Scientist: The target is HPr from Cytobacillus praedii, a phosphocarrier protein of bacterial sugar uptake. Its sequence is: MVEKDYRVIDSAGIHARPASLLVQVANQYNCDLDIMFNNRKANLKSIIGVMSLSIPLNSVIKISATGSDEKEAINALSDVILQQELGV

The starting antibody Fv, numbered sequentially along each chain, is: VH: EVQLVESGGDLVKPGGSLKLSCAASGFTFSEFIMSWVRQTPDKRLEWVATILPNPSEKYYPDTVKGRFTISRDNAKNTLYLQMSSLKSEDTAMYYCTRLPAETEDEDDNTYYWGQGTSVTVSS VL: NIMMTQSPSSLAVSAGEKVTMNCKSSQSFLDGFNNDNDFAWYQQKPGQSPKLLIYWASTRASGVPDRFTGSGSGTDFTLTISSVQTEDLAVYYCHQVLTFDGDTFGGGTKLEIK

Backbone model:
């Protein structure tokens, strides 16, 4: 299991477009992927799950990956988060 | 037990306004995405509006954007739809729906539909 | 905008027959990857509100008989009733949930029993 924390910097938080970008990348990997905010956990491969968290600006989120490609998945998600200026 | 009870449907003239309400019980209302879906007389289902647990996040199709406003009062477990500039094509049965949260609780992974409230827009 | 096309629009069969109905979306919100989490089938009997039959494309909702089977993925989905019962008289709708252009429903398939 690999975990990484991010601080959300997108001005609208993790709303529909940022959520879809994360979900799209997550679905390219076989491992289990979860996103956590305020002690609530959602499947990072589900757009409904991610949007239901209603993650605002300046939130701290945790992404966890468990499985054969867990490192690759975390690296890809980190790249999208940084390149799209969703978080740090 | 999850319950969704819509109210406020009526007969109105074109150009009129109407506010629908949906009383929710049996679940933690503030944690769920809520929507309005309508069924037109030809039995087609059309999405009308969605509101996230964060009440400032709202989405509408172009057909109602600017005329309809979805809102929620999480303290009262109530969902609302404010409709204005009503047209004859807005005639439908309006359903309150709860989307799944996709958690480990099986009761959270299901869609729920209310009984509907009827809106007729006619001269 | 995503469009959902259901076929056939109606059909009539005898009790005990197998029924297959299809739903195809014009595009995938997630570029064809794993839309299964956002896809559902509903049953609407006369005078009732829609009821969930299948969620996540293939998972039966609680209380739904084993004769109902959902399959497919991406843009092509199928609902099968292995042995139709008289109480299955209904309109069946497919639903793609939470696209950013909104939720999209198919036009429905009306099932009649001869």
């Amino acid at each position: 299991m690999v975990e990484k924390d991010y601080r959300v910097i997108d001005s609208a938080g993790i709303h529909a477009r940022p959520a879809s970008l994360l979900v799209q990348v997550a679905n390219q990997y076989n491992c289990d992927l979860d996103i956590m905010f305020n002690n609530r956990k959602a499947n990072l491969k589900s757009i409904i799950g991610v949007m239901s968290l209603s993650i605002p600006l300046n939130s701290v989120i945790k992404i966890s990956a468990t499985g054969s490609d867990e490192k690759e998945a975390i690296n890809a998600l980190s790249d999208v988060i940084l390149q799209q200026e969703l978080g740090v | 037990e999850v319950q969704l009870v819509e109210s406020g449907g009526d007969l109105v003239k074109p150009g009129g306004s109407l506010k629908l309400s949906c009383a929710a019980s049996g679940f933690t209302f503030s944690e769920f995405i809520m929507s309005w879906v309508r069924q037109t007389p030809d039995k087609r289902l059309e999405w009308v509006a969605t509101i996230l647990p964060n009440p400032s996040e709202k989405y509408y199709p172009d057909t109602v954007k600017g005329r309809f406003t979805i809102s929620r009062d999480n303290a009262k477990n109530t969902l609302y739809l404010q409709m204005s500039s009503l047209k004859s094509e807005d005639t439908a049965m309006y359903y309150c729906t709860r989307l799944p949260a996709e958690t480990e609780d099986e009761d959270d992974n299901t869609y729920y539909w209310g009984q509907g409230t009827s809106v007729t827009v006619s001269s | 905008n995503i469009m959902m096309t259901q076929s056939p629009s109606s059909l009539a069969v005898s009790a005990g027959e197998k029924v297959t109905m299809n739903c195809k979306s014009s595009q995938s919100f997630l570029d064809g990857f794993n839309n299964d989490n956002d896809f559902a089938w509903y049953q609407q009997k006369p005078g009732q509100s829609p009821k969930l039959l299948i969620y996540w494309a293939s998972t039966r909702a609680s209380g739904v008989p084993d004769r109902f089977t959902g399959s497919g993925s991406g843009t092509d989905f199928t609902l099968t009733i292995s042995s139709v019962q008289t109480e299955d008289l209904a309109v069946y709708y497919c639903h793609q949930v939470l696209t950013f252009d909104g939720d999209t429903f198919g036009g429905g398939t009306k099932l009649e029993i001869k």

Where does it sit?

Colleague: On a mostly helical face of the target, with A16, S20 and Q24 on one side and I47, I48, M51 and S52 on the other. The K41 to N43 strand and the loop holding K45 and S46 border it. Every structure and outcome here is a model's prediction, with nothing measured.

Scientist: The first step is heavy A101D + light D38R. Heavy A101 grazes target G49 and S52, while light D38 rests against I47 and I48. What happens?

Colleague: The pair is inferior by the score, and the model cannot place the binder reliably. Burying charge near a hydrophobic patch could be costly, but either edit may be responsible.

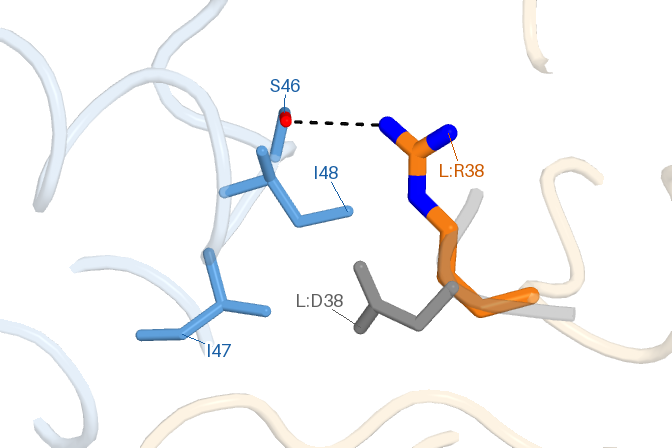
Light D38R beside target S46, I47 and I48, with the old side chain gray, the new one orange and the target's residues blue. Here and below, any dashes link polar atoms that lie close in one sampled model; the description keeps to bonds found in a majority of the models.

Scientist: What about heavy E57Q + light N37A? Heavy E57 brushes target A12 and H15, and light N37 lies against S46.

Colleague: This is more likely to bind, by the model, and becomes the best design so far. Light A37 meets both K45 and S46, while heavy Q57 skims M51. Heavy E102 gains contact with A42 and light F100 with I48, though heavy E31, P53 and N54 lose contacts. A smaller side chain may fit the target's loop more snugly, but the two edits share the credit.

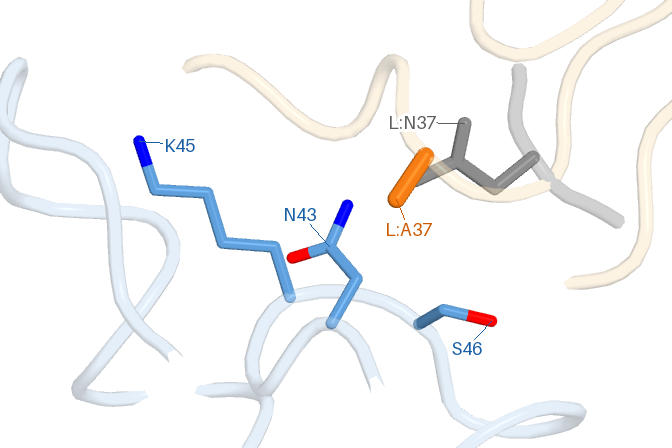
Light N37A with target N43, K45 and S46.

Scientist: Take light N35H + light D38S. N35 just reaches target N27. D38 now touches S46 and I48, and hydrogen-bonds to S46 and the I47 backbone.

Colleague: By the score it is inferior, and no dependable pose emerges. Serine is shorter and uncharged, so I suspect it cannot replace aspartate's hydrogen bonds, although this step cannot separate the edits.

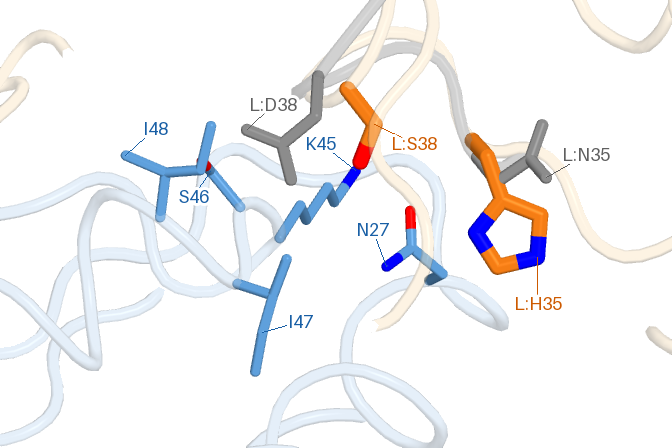
Light D38S and light N35H with target N27, K45, S46, I47 and I48.

Scientist: And light D31E + light F100M? D31 has no lasting contact with the target, and F100 leans on I48 and M51.

Colleague: That is superior by the score, so both edits carry forward. Light M100 lies against I47 and M51, E31 stays clear, and light D38 adds a hydrogen bond to the I48 backbone. Flexible methionine may follow this hydrophobic surface more closely than a rigid ring, though its effect is not isolated.

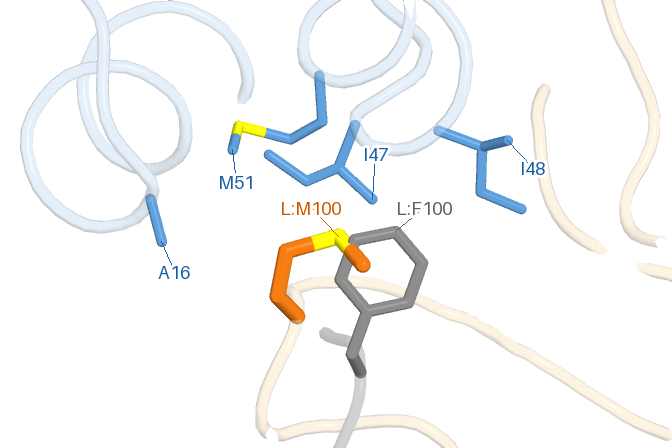
Light F100M among target A16, I47, I48 and M51.

Scientist: Next, heavy E102L + light T99K. Heavy E102 hydrogen-bonds to the backbone of target N43, and light T99 lightly touches S20 and I47.

Colleague: The model rates it less likely to bind than the best design so far. Leucine meets G49 but cannot make that hydrogen bond, while lysine keeps threonine's faint contacts. Light F33 loses contact with Q28, and light D38 its bond to I48. Either the lost polar group or the new charge near I47 could matter.

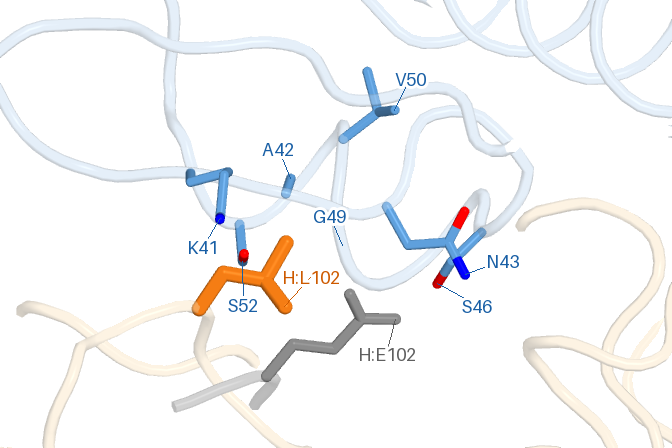
Heavy E102L near target K41, A42, N43, S46 and G49.

Scientist: Suppose heavy E102S alone replaces that glutamate bonded to target N43?

Colleague: The score is essentially level, and E102 stays. Serine only grazes K41, A42 and G49, so the N43 bond looks dispensable. The previous setback more plausibly comes from leucine itself or from light T99K.

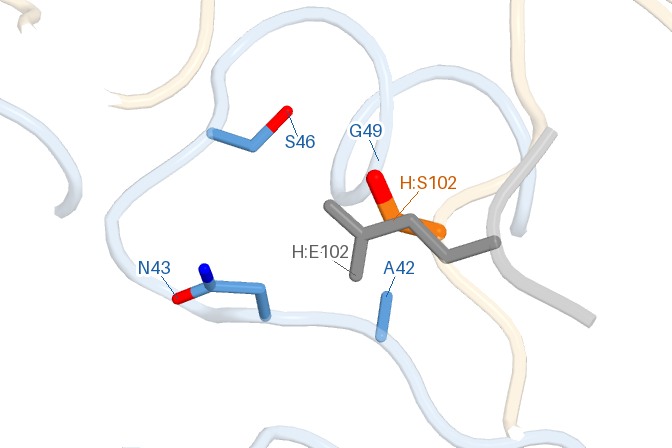
Heavy E102S with target A42, N43, S46 and G49.

Scientist: How does light D38Y + light L98H fare? D38 hydrogen-bonds to target S46 and the backbones of I47 and I48, while L98 brushes I47.

Colleague: It is far less likely to bind, by the model, which finds no trustworthy placement. Tyrosine probably cannot fit where a compact carboxylate accepts backbone hydrogen bonds. Arginine, serine and tyrosine at light 38 all coincide with an uncertain pose, though always alongside another edit.

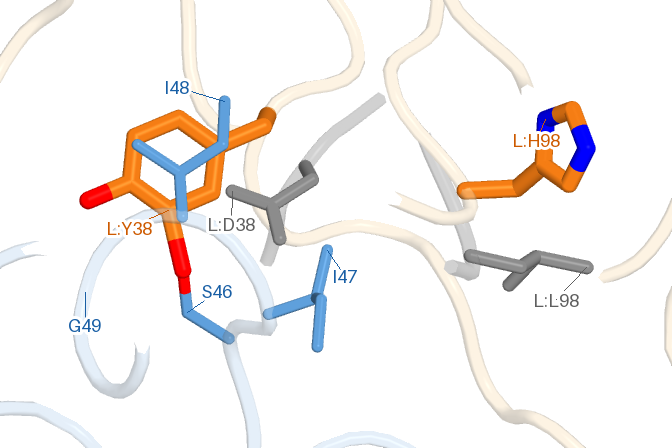
Light D38Y and light L98H with target S46, I47, I48 and G49.

Scientist: Consider heavy L52Y + light F29L. Heavy L52 sits against target M51, and light F29 has a glancing contact with Q24.

Colleague: The result is inferior by the score. Tyrosine still meets M51, but heavy I33 no longer does, and light L29 falls away from the target. The larger ring may crowd out I33, though the light edit could contribute.

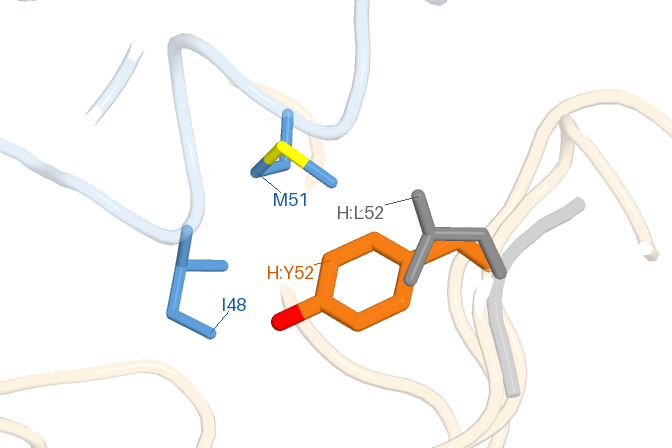
Heavy L52Y beside target I48 and M51.

Scientist: What of light G102Q, where the glycine makes no consistent contact with the target?

Colleague: By the model it is more likely to bind, and it is kept. Glutamine makes no consistent contact either, and light D38 loses its bond to the I48 backbone, so contacts do not explain the gain. Replacing glycine might steady the light CDR3 loop.

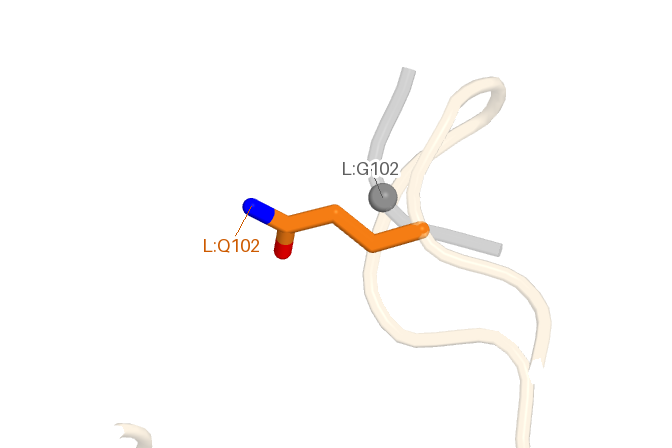
Light G102Q, with no target residue close enough to be drawn.

Scientist: Then light T99S, at the threonine skimming target S20 and I47?

Colleague: The score hardly moves, so the edit is left out. Serine keeps both faint contacts, suggesting the methyl group matters little. Light M100 gains contact with I48, while heavy E102 nears the like charge of target D34.

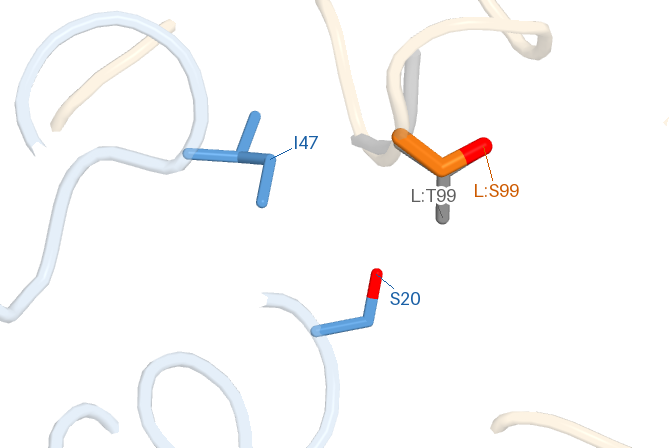
Light T99S beside target S20 and I47.

Scientist: What comes of heavy A101H + light V97F? Heavy A101 grazes target R40 and S52, and light V97 presses on I48.

Colleague: That design is far inferior by the score. Histidine touches and hydrogen-bonds to R40, and phenylalanine reaches both I47 and I48, but the pose shifts. The added bulk at one or both positions probably displaces the binder, outweighing the new contacts.

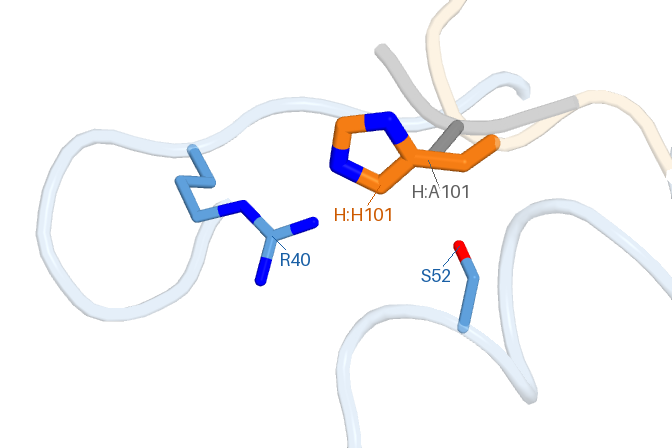
Heavy A101H with target R40 and S52.

Scientist: Try heavy E31D + light T99S. Heavy E31 just reaches target S52, and light T99 still brushes S20 and I47.

Colleague: It is about as likely to bind, by the model, and neither edit is kept. Aspartate grazes R40 and S52, serine keeps its faint contacts, and heavy I33 and light M100 pick up I48. Both swaps preserve the chemistry of marginal contacts, which may be why they are tolerated.

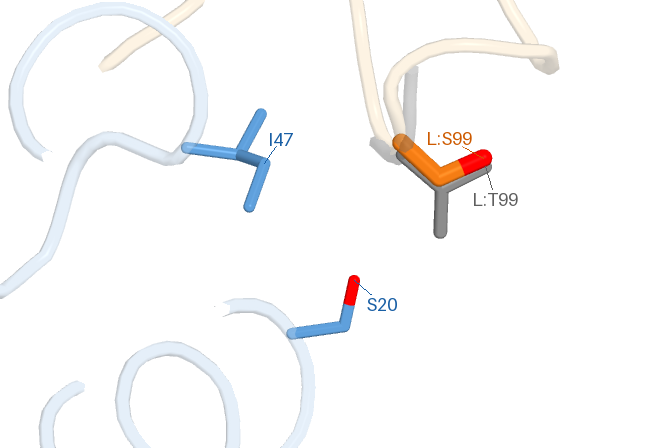
Light T99S with target S20 and I47.

Scientist: And heavy Q57K + heavy P100S? Q57 lightly touches target H15 and M51, as P100 does I48 and S52.

Colleague: Against the best design so far, it is inferior by the score. Lysine leaves the target and serine grazes only I48. Heavy E31 gains a backbone hydrogen bond to R40 and heavy I33 meets I48, but heavy Y59 loses A16 and heavy E102 its bond to N43. Removing proline may loosen the heavy CDR3 loop, though lysine could be at fault.

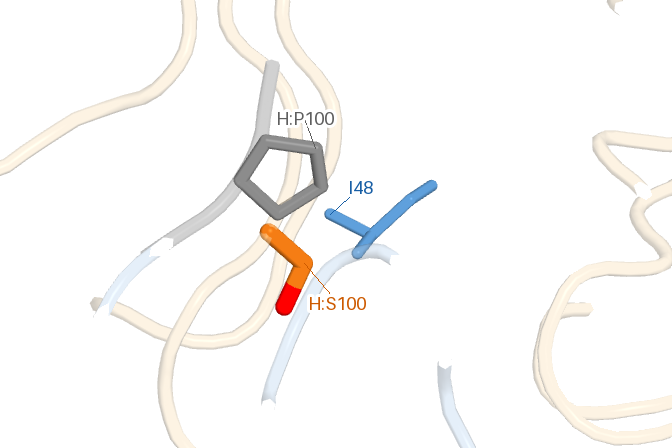
Heavy P100S beside target I48.

Scientist: How about heavy Y59V + heavy P100E? Y59 lies against target A16, and P100 has those faint contacts with I48 and S52.

Colleague: The model makes this much less likely to bind. Valine no longer reaches the target, and glutamate merely skims I48 and S52. Lost aromatic reach, lost proline rigidity and a charge beside I48 are all plausible causes.

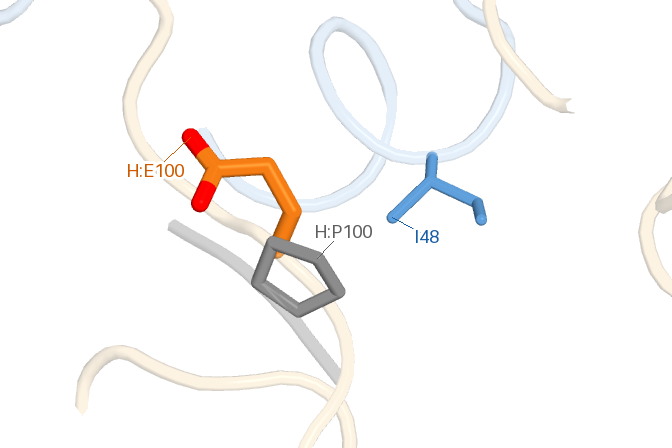
Heavy P100E beside target I48.

Scientist: What does light F33Q do? The phenylalanine rests on target Q24.

Colleague: The score is much the same, so F33 remains. Glutamine meets Q28 instead, suggesting this polar edge accepts either kind of side chain.

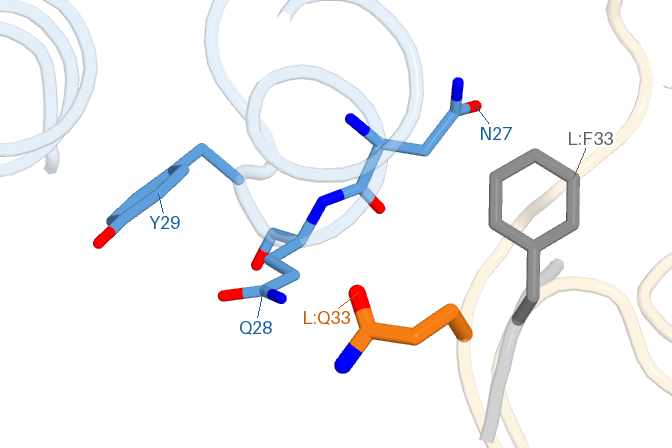
Light F33Q near target N27, Q28 and Y29, with the old binder laid onto the new pose.

Scientist: And light N35H by itself? The asparagine grazes target N27 and K45.

Colleague: Predicted binding is practically unchanged, and the edit is not adopted. Histidine brushes only N27. That points to light D38S as the trouble in their earlier pairing, although the background has changed since.

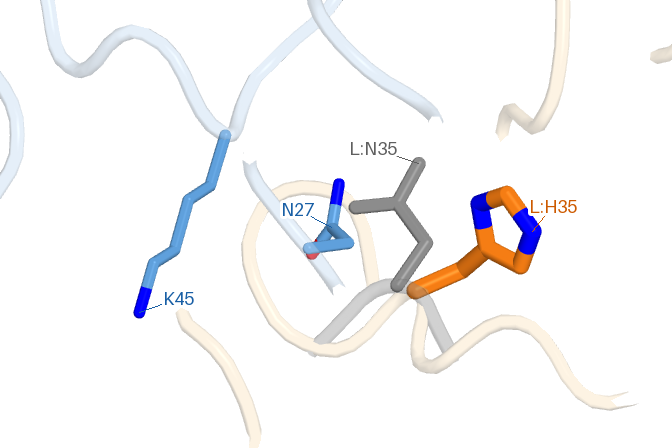
Light N35H with target N27 and K45.

Scientist: Now heavy I33T + light M100Q. Heavy I33 contacts target M51 and S52, and light M100 contacts I47 and M51.

Colleague: By the score, this is greatly inferior. Threonine only skims S52. Glutamine meets A16 and M51 and hydrogen-bonds to S20, while heavy E102 gains contact with N43 and light V97 with I47. Those additions apparently cannot repay the loss of nonpolar cover around M51, though the blame cannot be divided.

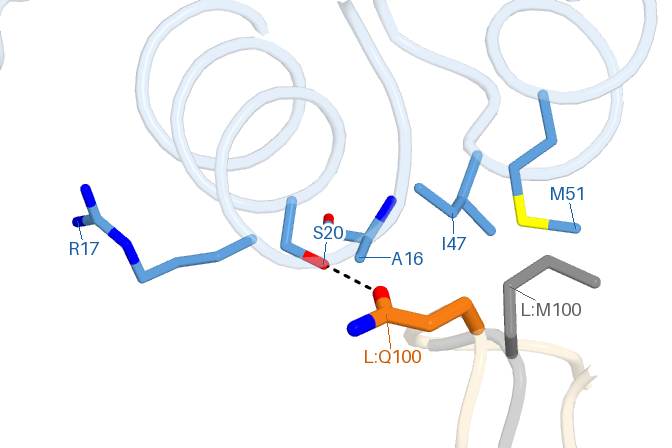
Light M100Q among target A16, R17, S20, I47 and M51.

Scientist: What about heavy L52A, at the leucine lying against target M51?

Colleague: It is more likely to bind, by the model, and becomes the best design so far. Alanine loses that contact, but heavy I33 gains I48 and light M100 gains A16. Less bulk may let these residues settle closer, which also fits tyrosine displacing I33 earlier.

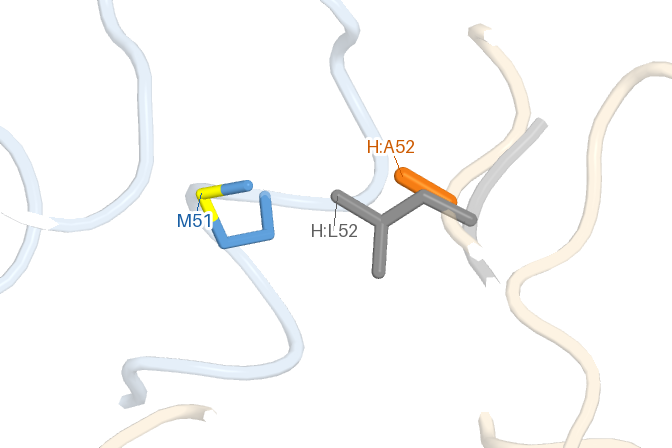
Heavy L52A beside target M51.

Scientist: Which design is best overall?

Colleague: That one, carrying heavy L52A + E57Q and light D31E + N37A + F100M + G102Q. It is far superior to the start by the score, with a confidently predicted interface. Its sequence is: VH: EVQLVESGGDLVKPGGSLKLSCAASGFTFSEFIMSWVRQTPDKRLEWVATIAPNPSQKYYPDTVKGRFTISRDNAKNTLYLQMSSLKSEDTAMYYCTRLPAETEDEDDNTYYWGQGTSVTVSS VL: NIMMTQSPSSLAVSAGEKVTMNCKSSQSFLEGFNNDADFAWYQQKPGQSPKLLIYWASTRASGVPDRFTGSGSGTDFTLTISSVQTEDLAVYYCHQVLTMDQDTFGGGTKLEIK

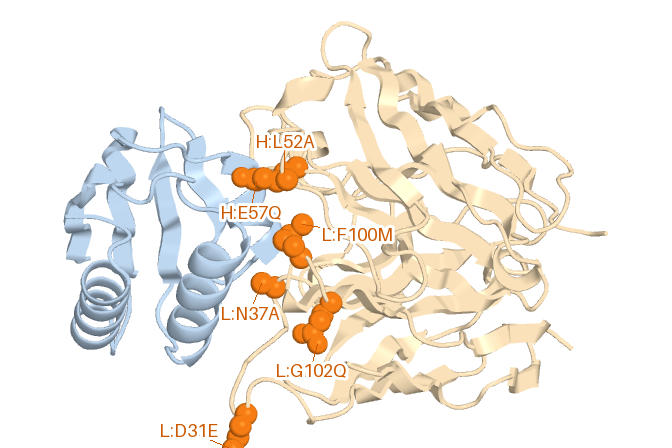
The whole final complex, with the target pale blue, the binder pale orange and the side chains that differ from the start as orange spheres.

Scientist: So what does this target want from a binder?

Colleague: The predictions favor nonpolar cover over target I47, I48 and M51. Heavy I33 and light M100 supply it, with heavy L99, heavy Y111 and light V97 around I48, and heavy Y59 reaching A16. Beside that patch they favor aspartate at light 38, hydrogen-bonded to S46 and the I47 backbone. Alanine suits heavy 52 and, on paired evidence, light 37. Glutamine is preferred to glycine at light 102, despite staying off the target.

The rim looks more forgiving, accepting serine at heavy 102 and light 99, glutamine at light 33 and histidine at light 35. The cautions rest on paired edits: avoid replacing light D38, heavy Y59 or heavy P100, making heavy 33 and light 100 polar, or adding bulk at heavy 52, heavy 101 and light 97. In these predictions, an extra hydrogen bond does not make up for disturbing the fit around the hydrophobic patch.